# Nanobody design against a NifU N-terminal domain protein

The target was the NIF system FeS cluster assembly NifU N-terminal domain-containing protein from the Patescibacteria group.

Target sequence: MRGFYGEVILDHYRFPRNRGKIARADFHAEEENDFCGDMVEVSGIVKKGKIKEIKFRGKGCVISQAAASLLTCYAAKKSAAQIKKMGAEDMQKLLGINLSLTRLKCAELSLVTLKKALALKK

Starting nanobody, numbered sequentially along the chain: QVQLQESGGGLVQPGGSLRLSCTASESLSSFFYMGWYRQISGKERELVARIGLKIDFTDYSDSVKGRFTITRDNTKNTVYLQMNSLKRGDTAVYYCNAMLDRGESNEEIWGQGTQVTVSS

Structure prediction before any mutation:
């Protein structure tokens, strides 16, 4: 819906960046969000302490999928420590909108998944 | 009313360069992001590049990665799109776009567009 989400969210929903899965990834996790019924899987490669490559798969609402696409673009070349510091407000800044509490949970799904993936990395 | 003033379009040969400018009537800190969309004749408007103004990021369409660079100058309330290695397929009207942060409401703002023509 162009008028409600802005062009950036619609672009990332229609043409997601970094969609896919990385075989033999350094980090991987999957989460489901019961508030909006969405699912996001994240996988990636770390080199020299920074995310070298990151991909996502998933299904769900415009917000959760666009947020995952945006986060994977943002997270490239970031360290785990930089990602760990991010919160819901950072996801709003990436999306460029202010969200209700319920929609904010949808926006956070990819971030929660990435943090889980990075925490499980050896 | 917040306005976006675009400049820098024109005619250029394949392989050439142009720099687009978009100046906001407010501080860049008032915006979530600014960027550029383009409309190639007969096609839907598409994202070209976007720069975060409250969180540090850039976002490029695949068709322009490595060739275009978006930057900001806070003192001039201006965002720039440096377009290198231009191709005939880059011919389009380029629109500055911004998302103004109004707290509970957001306001998407568009420039009037500037023509970029890549032709020999």
């Amino acid at each position: 819906m162009r008028g409600f989400y802005g062009e950036v969210i619609l672009d990332h929903y229609r043409f997601p960046r970094n969609r896919g899965k990385i075989a033999r990834a350094d980090f991987h996790a999957e989460e489901e969000n019961d508030f909006c019924g969405d699912m996001v899987e994240v996988s990636g490669i770390v080199k020299k302490g920074k995310i070298k490559e990151i991909k996502f798969r998933g299904k769900g609402c415009v917000i959760s999928q666009a947020a995952a696409s945006l986060l994977t673009c943002y997270a490239a070349k970031k360290s785990a420590a930089q990602i760990k510091k991010m919160g819901a407000e950072d996801m709003q800044k990436l999306l460029g909108i202010n969200l209700s509490l319920t929609r904010l949970k949808c926006a956070e799904l990819s971030l929660v998944t990435l943090k889980k993936a990075l925490a499980l990395k050896k | 009313q917040v306005q976006l003033q675009e400049s820098g379009g024109g005619l250029v040969q394949p392989g050439g360069s142009l720099r687009l400018s978009c100046t906001a009537s407010e501080s860049l800190s008032s915006f979530f992001y600014m960027g550029w969309y383009r409309q190639i004749s007969g096609k839907e408007r598409e994202l070209v590049a976007r720069i975060g103004l409250k969180i540090d990021f850039t976002d490029y369409s695949d068709s322009v990665k490595g060739r275009f660079t978006i930057t900001r100058d806070n003192t001039k309330n201006t965002v720039y799109l440096q377009m290198n290695s231009l191709k005939r397929g880059d011919t389009a009207v380029y629109y500055c776009n911004a998302m103004l942060d109004r707290g509970e409401s957001n306001e998407e703002i568009w420039g009037q567009g500037t023509q970029v023509t890549v032709s020999s």

All structures and binding effects described here were computed, and none was measured.

## CDR3 and CDR1 at the target's Asn98 loop

N106M made predicted binding much weaker than that of the starting design, which served as the first parent. In the binder's CDR3, Asn106 had rested against target Ile97 and hydrogen-bonded to target Asn98. With methionine there, the nanobody could not be placed reliably. Methionine lacks asparagine's amide, so losing the polar pairing was a plausible cause, and the parent was kept.

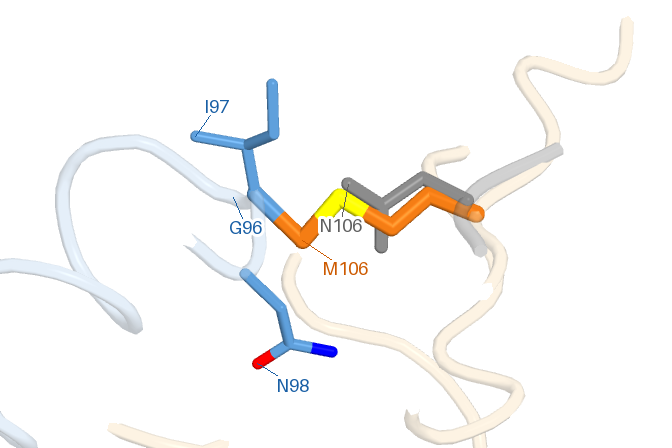
N106M beside target Gly96, Ile97 and Asn98, with the old side chain in gray, the new one in orange and target residues in blue. Only one of the repeated predictions is pictured each time, with dashes for its possible hydrogen bonds; some don't hold up in repeat predictions, and the text doesn't count them.

F32A was predicted to impair binding severely, and it was dropped. The ring of Phe32, in CDR1, had covered target Lys93, Gly96, Ile97 and Asn98, whereas alanine only grazed Lys93 and Gly96. Binder Asn106 gained a hydrogen bond to the Gly96 backbone, but this apparently could not replace a broad nonpolar surface.

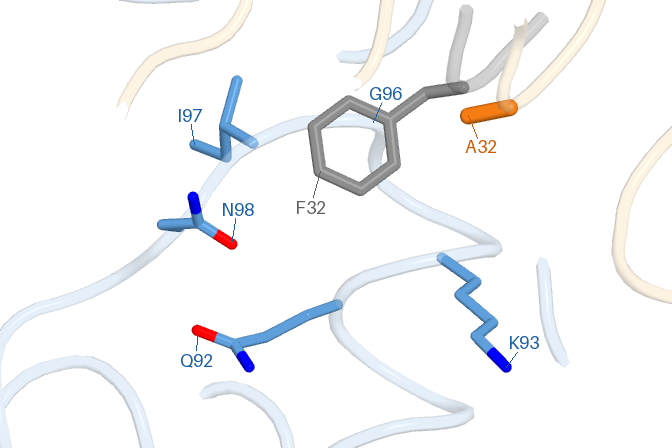
F32A with target Lys93, Gly96, Ile97 and Asn98.

With G103I, the modelled complex seemed far more loosely bound, so the parent stayed. Gly103 in CDR3 had hydrogen-bonded to target Asn98 through its backbone, while isoleucine hardly reached that residue. Glycine permits backbone angles that a β-branched residue resists, so the mutation may have disturbed the loop shape that presented this bond.

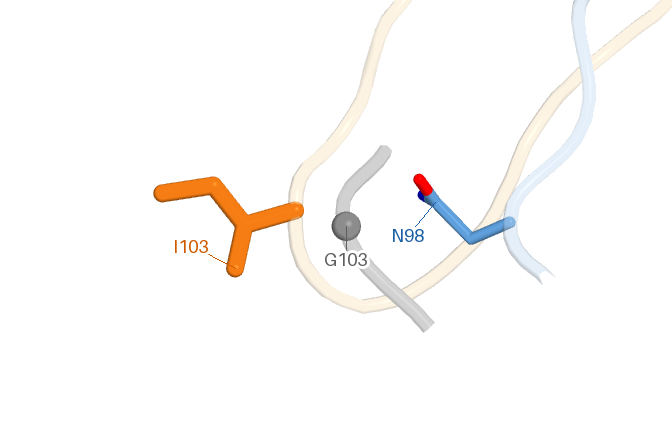
G103I with target Asn98.

## CDR2 at the Lys93 helix

The binder was next altered by K54V. Its predicted grip was greatly loosened, and the variant was discarded. Lys54 in CDR2 had lain against target Lys93, a contact that like charges can make through their long hydrocarbon stems. Valine might have been too short for this or ill-suited to the loop, but the variant gave no dependable pose from which to judge.

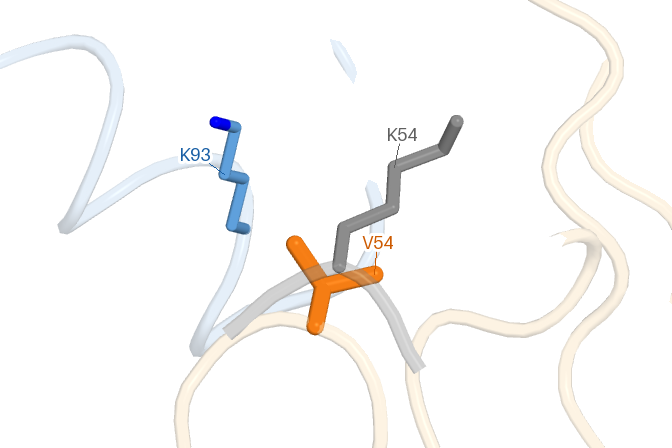
K54V with target Lys93.

Where I55L was made, predicted affinity climbed, and this variant became the parent. In CDR2, leucine packed against target Tyr74, Asp90, Lys93 and Leu94, just as isoleucine had. Elsewhere, binder Asp59 lost its salt bridge to target Arg17. These contacts did not explain the gain, although moving the side chain's branch point may have subtly improved the fit.

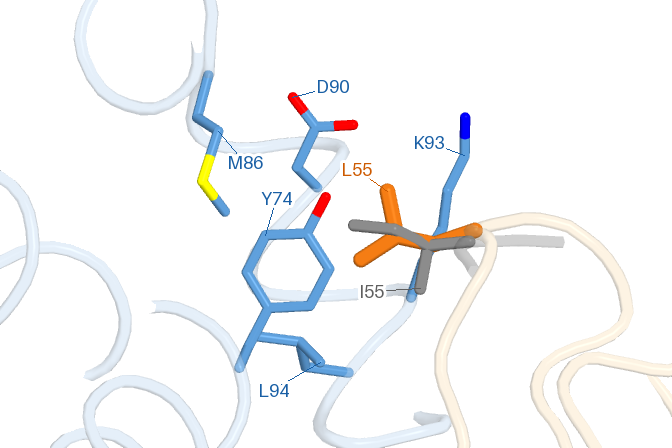
I55L with target Tyr74, Asp90, Lys93 and Leu94.

## Contacts across the binding loops

Consider E108N, which tended to worsen binding in the predictions and was not kept. Glu108 in CDR3 had packed against target Glu7 and hydrogen-bonded to its backbone, whereas asparagine made no lasting contact. The Asp59 salt bridge returned, but binder Tyr37 and Arg50 lost hydrogen bonds to the backbone of target Val8 and Leu94, respectively. Removing a negative charge beside Glu7 might have looked helpful, yet glutamate's reach and backbone bond seemed to matter more.

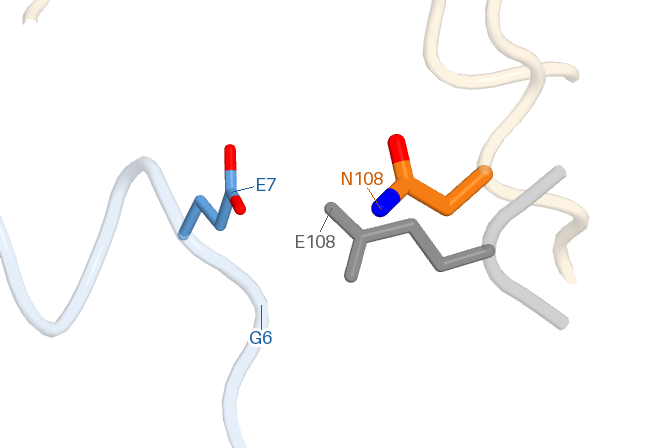
E108N with target Gly6 and Glu7.

F32M made predicted binding weaker, so Phe32 remained. Methionine preserved the CDR1 packing on target Lys93 and Gly96 but missed Ile97, and binder Asp101 and Asn106 both lost their hydrogen bonds to target Asn98. Together with the larger loss from alanine, this suggested that a flexible hydrophobic chain only partly replaced the ring, which may also have steadied the target loop for CDR3.

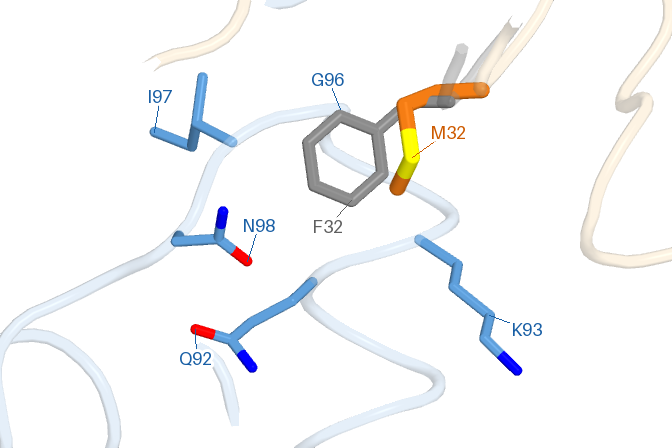
F32M with target Lys93, Gly96, Ile97 and Asn98.

K54R+L55F was expected to impair binding by a wide margin, and neither CDR2 mutation was retained. Arg54 only brushed target Lys93, where lysine had packed against it. Phe55 kept leucine's partners and added target Met86, while binder Met99 lost contact with target Gly96. Either the weakened Lys93 contact or crowding by the ring could have been responsible, since the mutations were not tested separately.

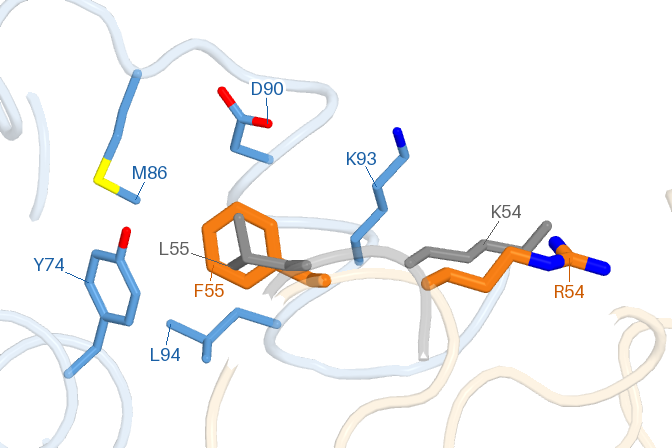
K54R+L55F with target Tyr74, Met86, Asp90, Lys93 and Leu94.

## Along CDR3

With M99L, the modelled complex seemed about as tightly bound, and the parent was left unchanged. Leucine packed on target Gly96 as methionine had. Binder Arg50 gained a salt bridge to target Asp11, while binder Phe32, Tyr33 and Tyr37 each gave up some packing. The exchange of similar hydrophobic side chains apparently rearranged contacts without a net benefit.

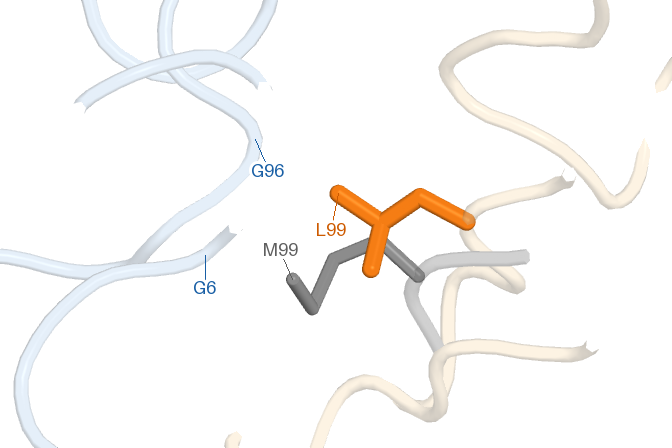
M99L with target Gly6 and Gly96.

The binder was again altered by G103I, this time in the Leu55 parent. Its predicted grip was sharply loosened, and glycine was retained. The backbone bond to target Asn98 disappeared, Ile103 found no stable partner, and the nanobody shifted on the target. Binder Asp101 also lost Asn98, and Phe32 lost target Ile97, supporting the idea that Gly103 helped position its surroundings.

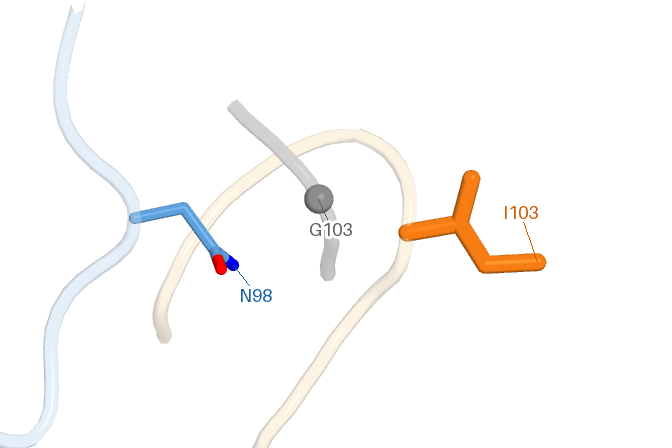
G103I in the Leu55 parent, with target Asn98.

Where D101F was made, predicted affinity slipped, so it was not carried forward. Asp101 had hydrogen-bonded to target Asn98, which a phenyl ring cannot do in the same way, and Phe101 settled against nothing. Binder Phe57 gained packing on target Leu70 and Cys73, but Tyr37 and Arg50 lost their bonds to the target backbone. Hydrophobic bulk seemed a poor substitute for a polar partner here.

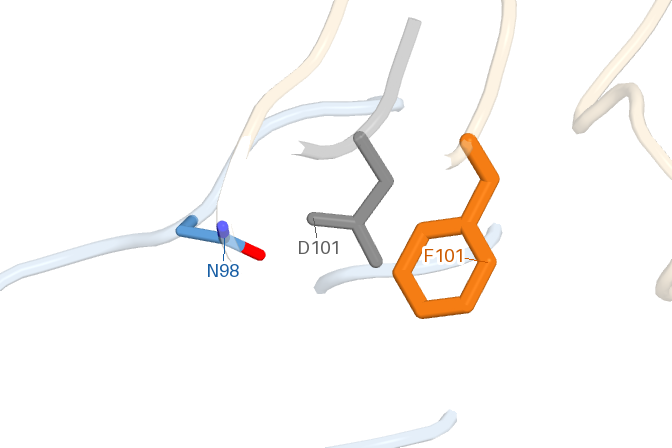
D101F with target Asn98.

## CDR2 and the base of CDR3

Consider L55W, which tended to worsen predicted binding greatly and was set aside. Tryptophan still touched target Tyr74 and Lys93 but lost Asp90 and Leu94. The larger side chain thus reached less of the site, suggesting that it could not settle between the helices as an aliphatic residue did. The earlier Phe55 variant was consistent with this reading, though it carried another mutation.

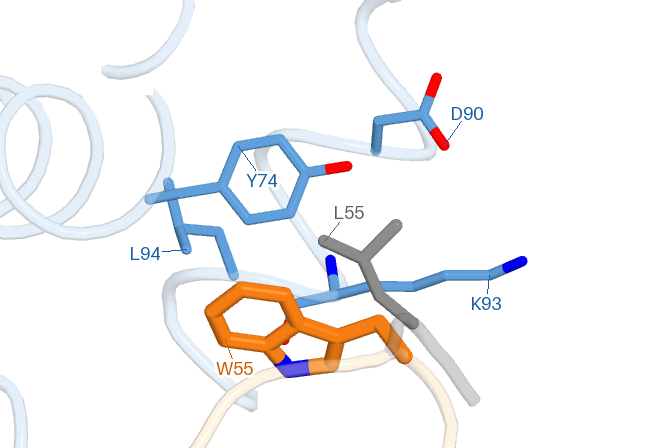
L55W with target Tyr74, Asp90, Lys93 and Leu94.

F57K made predicted binding much weaker, and the parent stood. Phe57 in CDR2 had packed against target Tyr74 and Leu94, and the lysine variant yielded no trustworthy binding arrangement. Replacing a ring with a charged chain likely removed useful packing, and burying that charge on a hydrophobic patch would have been costly.

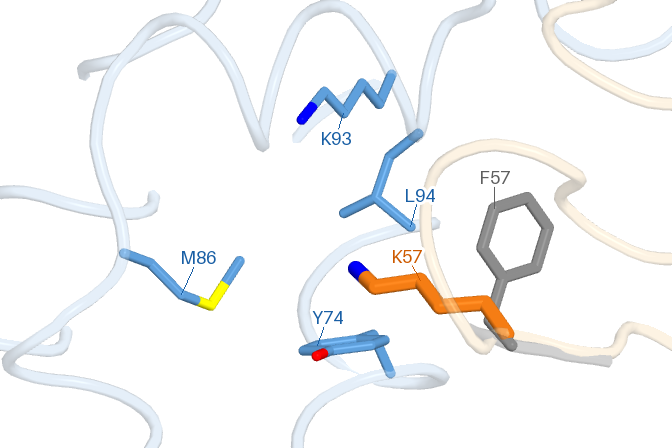
F57K laid onto the parent's pose, with target Tyr74, Met86, Lys93 and Leu94.

G52F was predicted to improve binding, and it joined Leu55 in a new parent. Gly52 in CDR2 had made no persistent contact, whereas phenylalanine reached target Val8, Leu70 and Leu94. Binder Tyr33 gained a hydrogen bond to the target's Glu7 backbone, and Arg50 a salt bridge to Asp11. Tyr37 and Arg50 lost their bonds to the target backbone and Leu55 lost target Asp90, but filling an empty hydrophobic space apparently outweighed these costs.

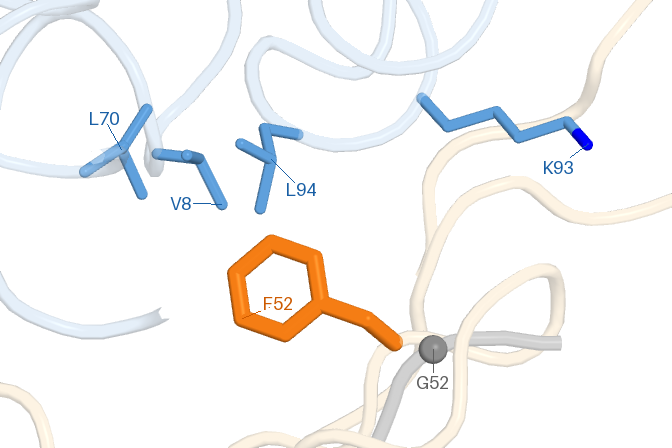
G52F with target Val8, Leu70 and Leu94.

With L55I+M99R, the modelled complex seemed more tightly bound, and both mutations were kept. Met99 had only skimmed target Gly6 and Gly96 in this parent. Arg99 packed on Gly96 and hydrogen-bonded to the backbone of target Gly3, Phe4 and Gly96, a role suited to its long stem and guanidinium donors. Ile55 regained target Asp90, although Phe52 lost target Leu70. The arginine bonds offered an attractive explanation, but neither mutation was isolated in this background, so the gain belonged to the pair.

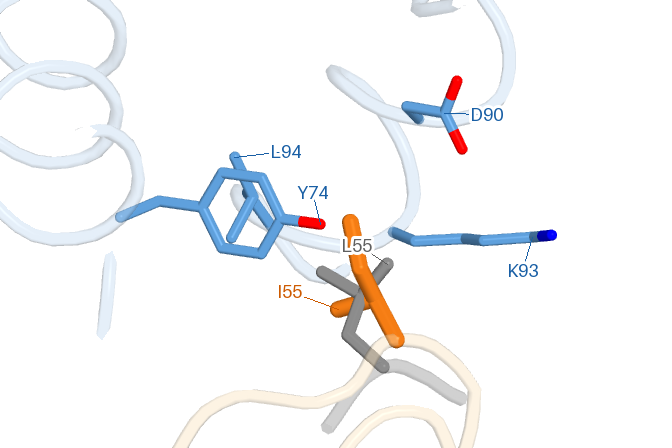
L55I with target Tyr74, Asp90, Lys93 and Leu94.

## What the target wanted from a binder

The best design overall carried G52F+M99R, with position 55 back at its original isoleucine. It was predicted to bind far better than the start, with a confidently modelled interface.

Final sequence: QVQLQESGGGLVQPGGSLRLSCTASESLSSFFYMGWYRQISGKERELVARIFLKIDFTDYSDSVKGRFTITRDNTKNTVYLQMNSLKRGDTAVYYCNARLDRGESNEEIWGQGTQVTVSS

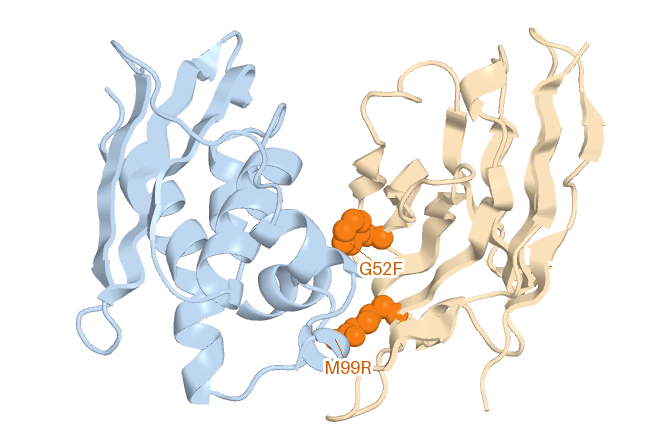
The whole final complex, with the target in pale blue, the binder in pale orange and side chains that differ from the start as orange spheres.

The predictions favored hydrophobic CDR2 side chains sized to the target's helical surface: Phe52 against Val8 and Leu94, Phe57 against Tyr74 and Leu94, and leucine or isoleucine at position 55. They also favored keeping binder Lys54 alongside target Lys93.

At the target's loop from Gly96 to Asn98, they favored the ring of binder Phe32, with Asp101, Asn106 and the Gly103 backbone supplying hydrogen bonds. Near the target's N terminus, they favored long polar side chains that reached its backbone: Glu108 and, in combination with Ile55, Arg99. Binder Tyr33, Tyr37, Arg50 and Trp110 also covered target Glu7 or Val8, but were never varied.

The changes to avoid, on these predictions, were replacing the ring at 32, shortening the side chain at 54 or 108, and placing tryptophan at 55, lysine at 57 or hydrophobic residues at 101, 103 or 106. Added bulk was favored where it met unoccupied nonpolar surface, and disfavored where it replaced a partner of target Asn98.